Interviewer: The target is a Rieske 2Fe-2S domain-containing protein from Planctomycetota.

Target sequence: MSRHLIAHADEFPPGSGRELTVGDRVIALFRIGDEFYAMDGICPHAGGPLGQGYVSGSRVTCPWHGWQFDVKTGRHCLTPNIVHETFPVILEDGDVYVELP

Starting minibinder: QYEELERARKEYAYDLDKALVEGRRRGASREEIVRELDRILDRYVAKYPDRRLREFFRNNAETYIANLDDPDFYEQQLFALENQ

Modelled complex:
């Protein structure tokens, strides 16, 4: 695992998500209240951009075909045995880091 | 390169959704639908040497096979197929 600075908390609105690239990985980063969560940004259905999806509560809806995931667990909300990859997020002094393999 | 990856995933997902929905509509057996999903997987793996695409294709096919008998999954893929 390696640690990557990917955002500053004061520039990241609560209840929103962003698509970010770290190396060759596309990451979806979400802020839910004052907590941050990271997932693989490539929707497992058709590759849609989860970081650009619609955020409501702790859920993101892919803007292409409406697959919806819990951002904390990576589980598909309708078909929970579909589990998308999540990554640890660390918040230090307003800086948001993701740990990637 | 990125455009090719995105297009490949999109086309693949469309083909899998179509196979599932059409298979169920004609009353195909689970085994018949699995064979069609596997045929699609084999075609895409043969066409695209990219390791990231191949992993995506295999994982996606496994997901469809695992949820093949779930009516909620079927309805979601029907919706996806018909509302692009």
């Amino acid at each position: 695992m390696s640690r990557h600075l990917i955002a500053h908390a004061d520039e990241f609105p609560p209840g929103s998500g962003r698509e970010l690239t770290v190396g060759d990985r596309v990451i979806a980063l979400f802020r839910i209240g004052d907590e941050f969560y990271a997932m693989d940004g490539i929707c497992p259905h058709a590759g849609g951009p989860l970081g650009q999806g619609y955020v409501s509560g702790s859920r993101v809806t892919c803007p292409w075909h409406g697959w919806q995931f819990d951002v904390k667990t990576g589980r598909h909300c309708l078909t929970p045995n579909i589990v998308h990859e999540t990554f640890p997020v660390i918040l230090e002094d307003g800086d948001v880091y993701v740990e990637l393999p | 390169q990125y455009e090719e990856l995105e297009r490949a995933r999109k086309e693949y997902a469309y083909d899998l959704d179509k196979a599932l929905v059409e298979g169920r509509r004609r009353g195909a057996s689970r085994e018949e639908i699995v064979r069609e999903l596997d045929r699609i997987l084999d075609r895409y793996v043969a066409k695209y040497p990219d390791r990231r695409l191949r992993e995506f294709f295999r994982n996606n096919a496994e997901t469809y096979i695992a949820n093949l008998d779930d009516p909620d999954f079927y309805e979601q893929q029907l919706f996806a197929l018909e509302n692009q």

Designer: The structures and binding effects are predictions, not measurements, and may be mistaken.

Interviewer: Is binding diminished when the binder carries p.Glu6Tyr, p.Ala13Phe and p.Phe73Thr?

Designer: Yes, greatly, in the prediction. Originally, Glu6 touches target Trp64, Ala13 meets target His45 and Ala46, and Phe73 rests against target Trp67 and Ile82. The variant cannot be placed reliably, so crowding at 13 is only a guess. The starting design remains our template.

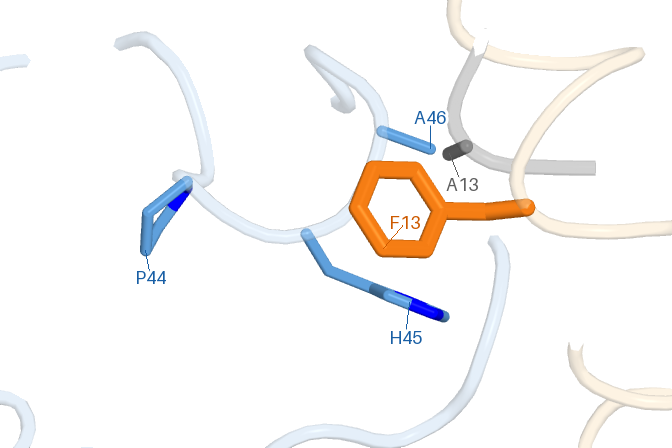
Binder p.Ala13Phe, old side chain gray and new orange, with target Pro44, His45 and Ala46 in blue. In every panel, a dashed line is a polar contact in that particular model; only those that persist from model to model count as bonds in the text.

Interviewer: Do p.Asn67His and p.Gln76Thr improve or worsen binding?

Designer: They worsen predicted binding sharply. The template's Asn67 hydrogen-bonds to target Asn81, and its Gln76 to target His76. The replacements may not reach those partners, but there is no dependable pose to check.

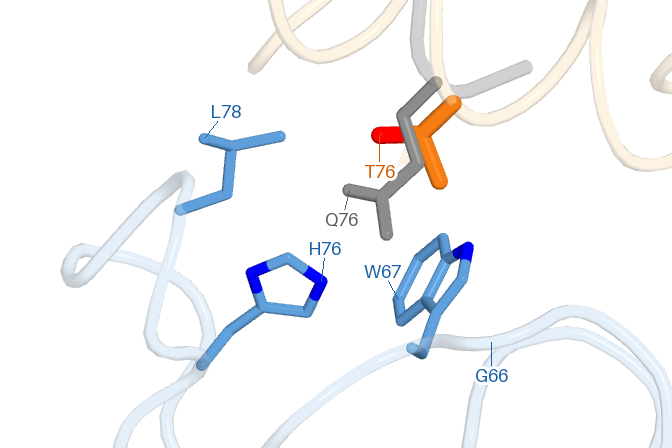
Binder p.Gln76Thr with target Trp67, His76 and Leu78.

Interviewer: After p.Ala13Gly, p.Gln76Asn and p.Asn83Tyr, does it bind more or less avidly?

Designer: Far less avidly, as modelled, with no trustworthy placement. Glycine may loosen the binder's first helix, and asparagine may fall short of target His76. Binder Asn83 has no steady contact to lose.

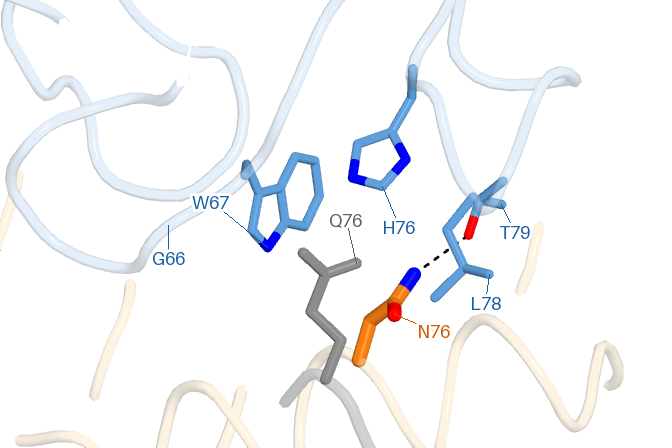
Binder p.Gln76Asn with target Trp67, His76 and Leu78.

Interviewer: Do p.Ala13Ser, p.Thr63Ile and p.Gln76Leu improve complementarity?

Designer: Yes, predicted binding improves, and this becomes the template. Ser13 stays small while adding hydrogen bonds to target His45. Ile63 reaches target Pro44 as well as Ile82. Leu76 gives up hydrogen bonding but lies against target His76 and Leu78. Binder Arg51 also gains a salt bridge to target Asp24. Better nonpolar packing may help, though no substitution is isolated.

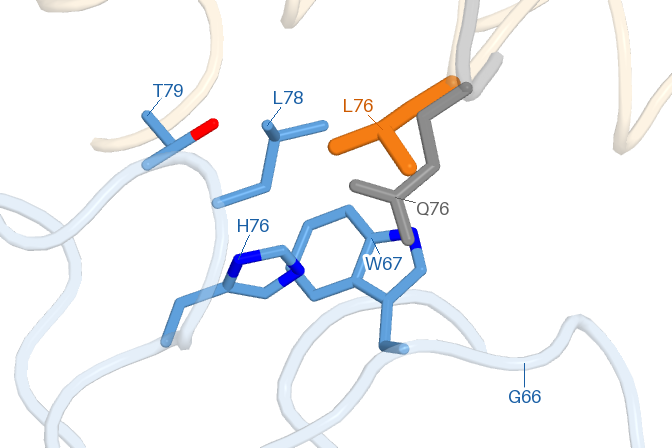
Binder p.Gln76Leu with target Trp67, His76 and Leu78.

Interviewer: Is binding diminished with p.Phe56Trp, p.Asn60Ser and p.Phe79Tyr?

Designer: Yes, it is predicted to be. Trp56 adds a hydrogen bond to the backbone of target Cys43, but binder positions 60 and 13 lose theirs to target His45. Tyr79 only grazes target His65. The larger ring at 56 may disturb the fit.

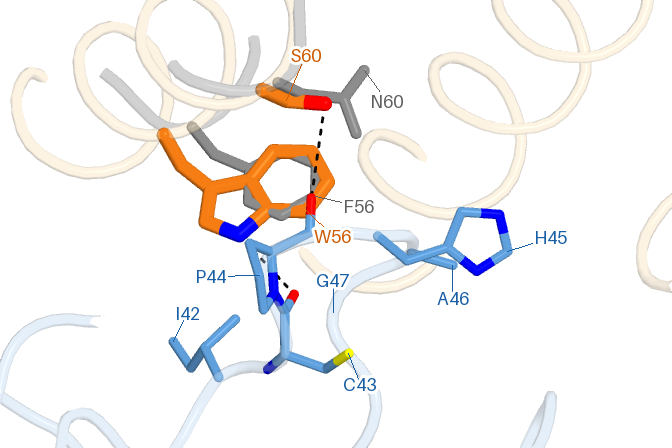
Binder p.Phe56Trp and p.Asn60Ser with target Ile42 through Gly47.

Interviewer: Can you tell me whether p.Asn60Ser, p.Gln77Ala and p.Leu78Val improve or worsen binding?

Designer: They improve computed binding, and all enter the template. Binder Phe79 settles against target His65, while Val78 makes no steady contact. Yet binder positions 13, 60 and 77 lose their hydrogen bonds to the target, and Arg51 its salt bridge. The contacts don't readily explain the gain.

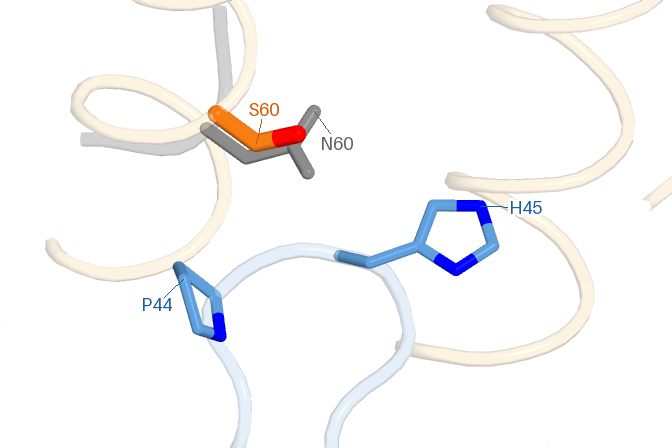
Binder p.Asn60Ser with target Pro44 and His45.

Interviewer: After p.Tyr2Arg and p.Tyr12Ala, is binding more or less avid?

Designer: More avid, the prediction suggests, so both carry forward. Neither tyrosine holds a steady contact, nor does Ala12, but Arg2 forms a salt bridge with Glu19 on a target strand. That charge pairing is the likelier contributor.

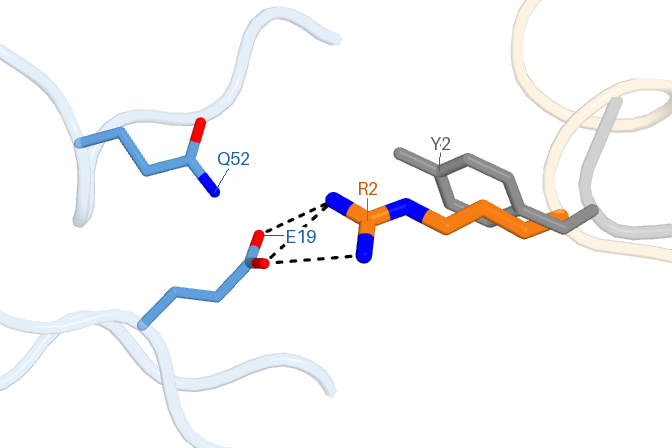
Binder p.Tyr2Arg with target Glu19 and Gln52.

Interviewer: Do p.Leu5Gln, p.Ala66Asn and p.Phe79Tyr improve the fit?

Designer: No, predicted binding is about unchanged, and the template stays. As before, position 5 has no steady partner, 66 skims target Asn81, and an aromatic ring at 79 meets target His65.

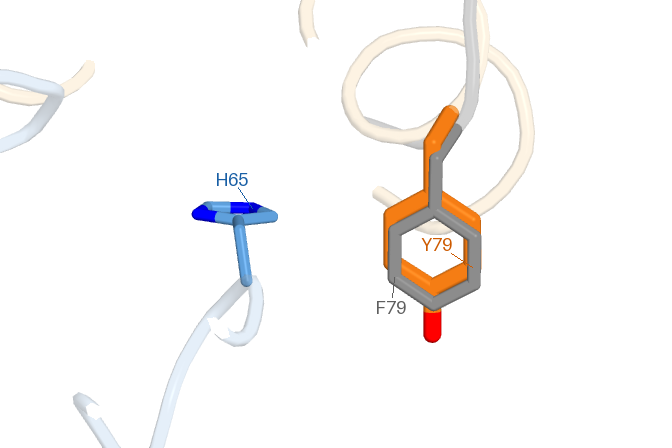
Binder p.Phe79Tyr with target His65.

Interviewer: Is binding diminished by p.Arg2Gln, p.Arg9Lys and p.Tyr64Glu?

Designer: Yes, as computed. Neutral Gln2 loses the salt bridge to target Glu19, and Lys9 only brushes target Ile42 and Gly47, where arginine packs. Glu64 loses a faint contact with target His45. Losing the arginines plausibly outweighs the hydrogen bonds binder Ser13 regains.

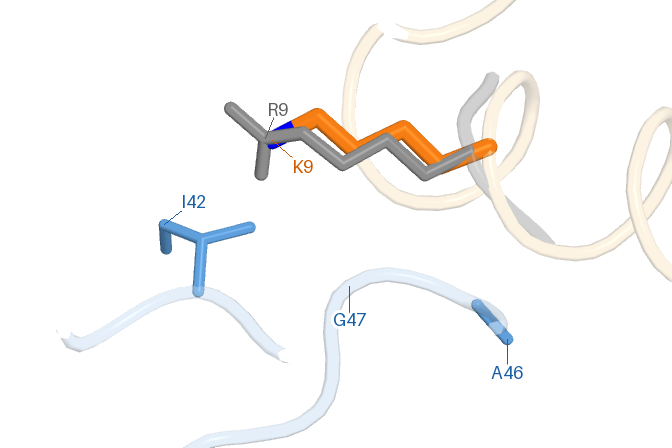
Binder p.Arg9Lys with target Ile42, Ala46 and Gly47.

Interviewer: Do p.Gln1Asn and p.Glu75Arg help or hurt?

Designer: Neither; the prediction looks neutral, and they are not kept. Neither position engages the target steadily, before or after.

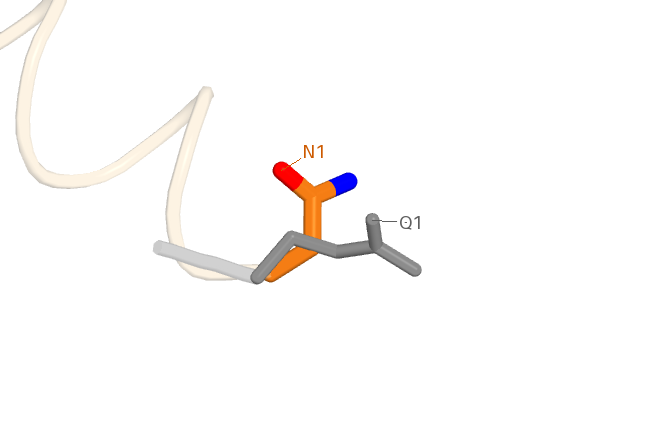
Binder p.Gln1Asn, with no target residue close enough to draw.

Interviewer: After p.Ser13Thr, p.Phe56Gln and p.Asp70Thr, does it bind more or less avidly?

Designer: Much less avidly, by prediction. Phe56, on the binder's third helix, covers target Ile42, Pro44, Ala46 and Gly47, whereas glutamine merely grazes Ile42. Thr13 keeps its packing and hydrogen-bonds to target His45, and position 70 stays marginal. Losing the nonpolar cover over that loop is the likeliest cause.

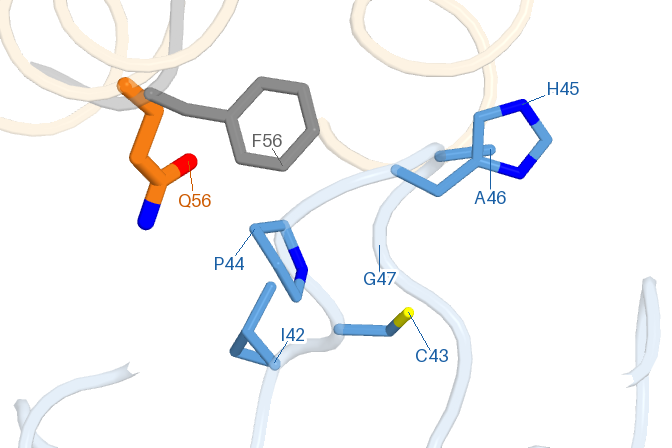
Binder p.Phe56Gln with target Ile42 through Gly47.

Interviewer: Do p.Asp38Gln and p.Phe56Trp improve complementarity?

Designer: No, modelled binding worsens. Trp56 gains target His45 but loses Ile42 and Gly47, and binder Glu6 leaves target Trp64. Position 38 has no steady contact, so the bulkier ring is the main suspect.

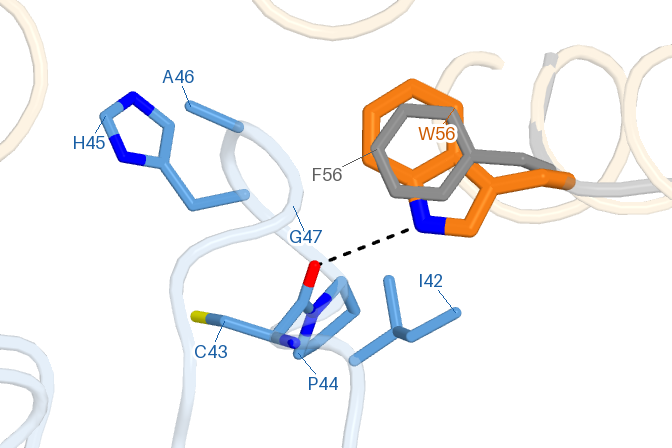
Binder p.Phe56Trp with target Ile42 through Gly47.

Interviewer: Is binding diminished with p.Tyr64Asn, p.Phe79Thr and p.Gln84His?

Designer: No, it is predicted to hold about level, and the template stands. Thr79 loses the packing against target His65, and positions 64 and 84 lose faint contacts. Either these matter little, or binder Ser13 compensates by hydrogen-bonding to target His45 again.

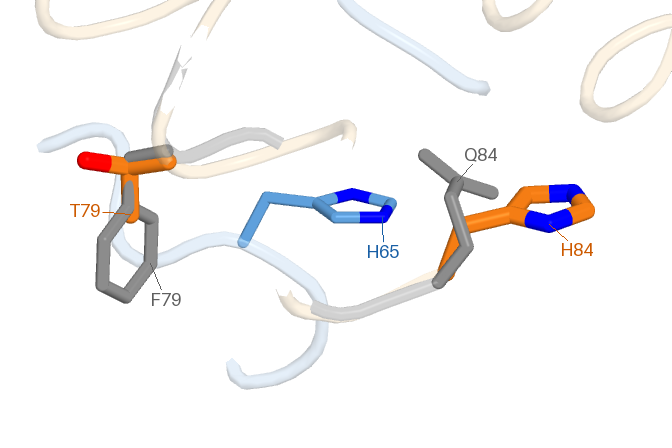
Binder p.Phe79Thr and p.Gln84His with target His65.

Interviewer: Do p.Arg52Lys and p.Tyr64Phe improve or worsen binding?

Designer: Neither, as modelled, so they are left out. Lys52 adds a salt bridge to target Asp24, which arginine only touches. Phe64 drifts from target His45, while binder Ser13 regains its hydrogen bonds there. These polar gains may barely repay the cost of shedding water.

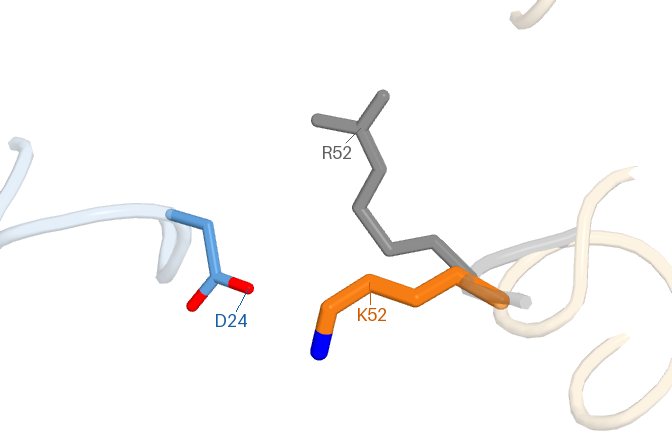
Binder p.Arg52Lys with target Asp24.

Interviewer: After p.Arg2Trp, p.Phe56Asn and p.Ser60Ile, is binding more or less avid?

Designer: Far less avid, in the prediction. The substitutions remove the charge facing target Glu19 and the ring covering the target's Ile42 loop, and add bulk near its Pro44. Any could contribute; no reliable pose emerges.

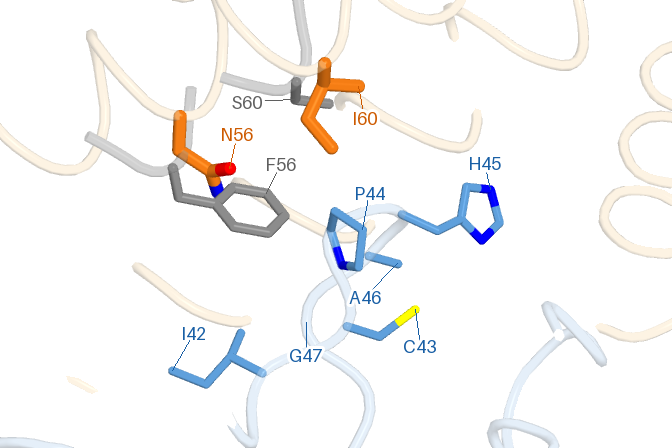
Binder p.Phe56Asn and p.Ser60Ile with target Ile42 through Gly47.

Interviewer: Do p.Phe56Trp and p.Ala61Val improve the fit?

Designer: No, computed binding worsens. Trp56 again loses target Ile42 and Gly47, binder Ile63 leaves target Pro44, and position 61 has no steady partner. Every round with Trp56 fares worse despite different companions, suggesting phenylalanine fits better.

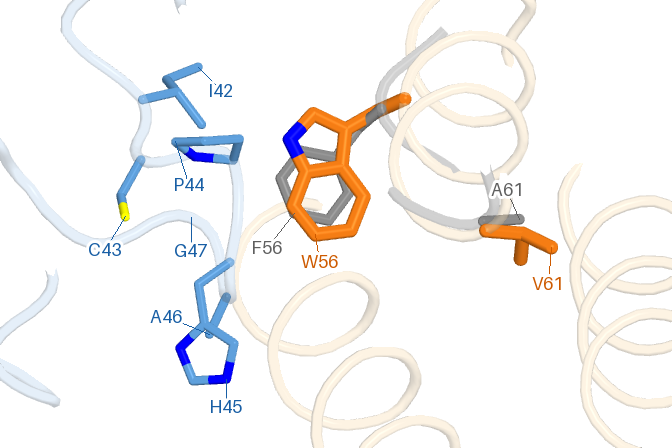
Binder p.Phe56Trp and p.Ala61Val with target Ile42 through Gly47.

Interviewer: Is binding diminished by p.Tyr64Ser, p.Asn67Gln and p.Ala80Glu?

Designer: Yes, severely, by prediction. In the template, Tyr64 skims target His45, Asn67 meets target Thr79 and Asn81, and Ala80 sits against target His65. Longer side chains at 67 and 80 may not fit, but the pose is too uncertain to tell.

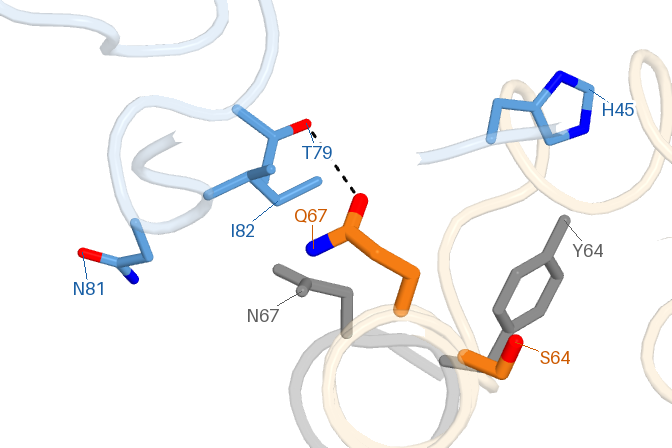
Binder p.Asn67Gln and p.Tyr64Ser with target His45, Thr79, Asn81 and Ile82.

Interviewer: Which design is best overall?

Designer: The template from round seven, predicted to bind far better than the start. It carries p.Tyr2Arg, p.Tyr12Ala, p.Ala13Ser, p.Asn60Ser, p.Thr63Ile, p.Gln76Leu, p.Gln77Ala and p.Leu78Val.

Its sequence: QREELERARKEASYDLDKALVEGRRRGASREEIVRELDRILDRYVAKYPDRRLREFFRNSAEIYIANLDDPDFYELAVFALENQ

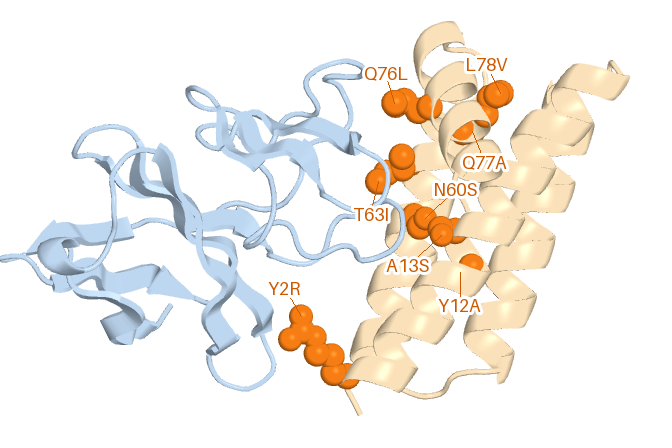
The final complex, target pale blue and binder pale orange, with side chains that differ from the start as orange spheres.

Interviewer: What does this target want from a binder?

Designer: The predictions favor nonpolar packing against its loops: binder Phe56 over target Ile42, Pro44, Ala46 and Gly47, binder Ile63 against target Pro44 and Ile82, and binder Phe73 and Leu76 around target Trp67. On the binder's first helix, they favor Arg2 opposite target Glu19, Arg9 along target Ile42, and a small serine at 13. Hydrogen bonds persist from binder Asp17 to target His45 and from binder Asn67 to target Asn81, but extra polar contacts do not reliably help.

They disfavor tryptophan or polar amides at 56 and, less certainly, glycine or phenylalanine at 13, replacing Asn67, short polar residues at 76 and glutamate at 80. The substitutions all come in groups, so each preference is an inference.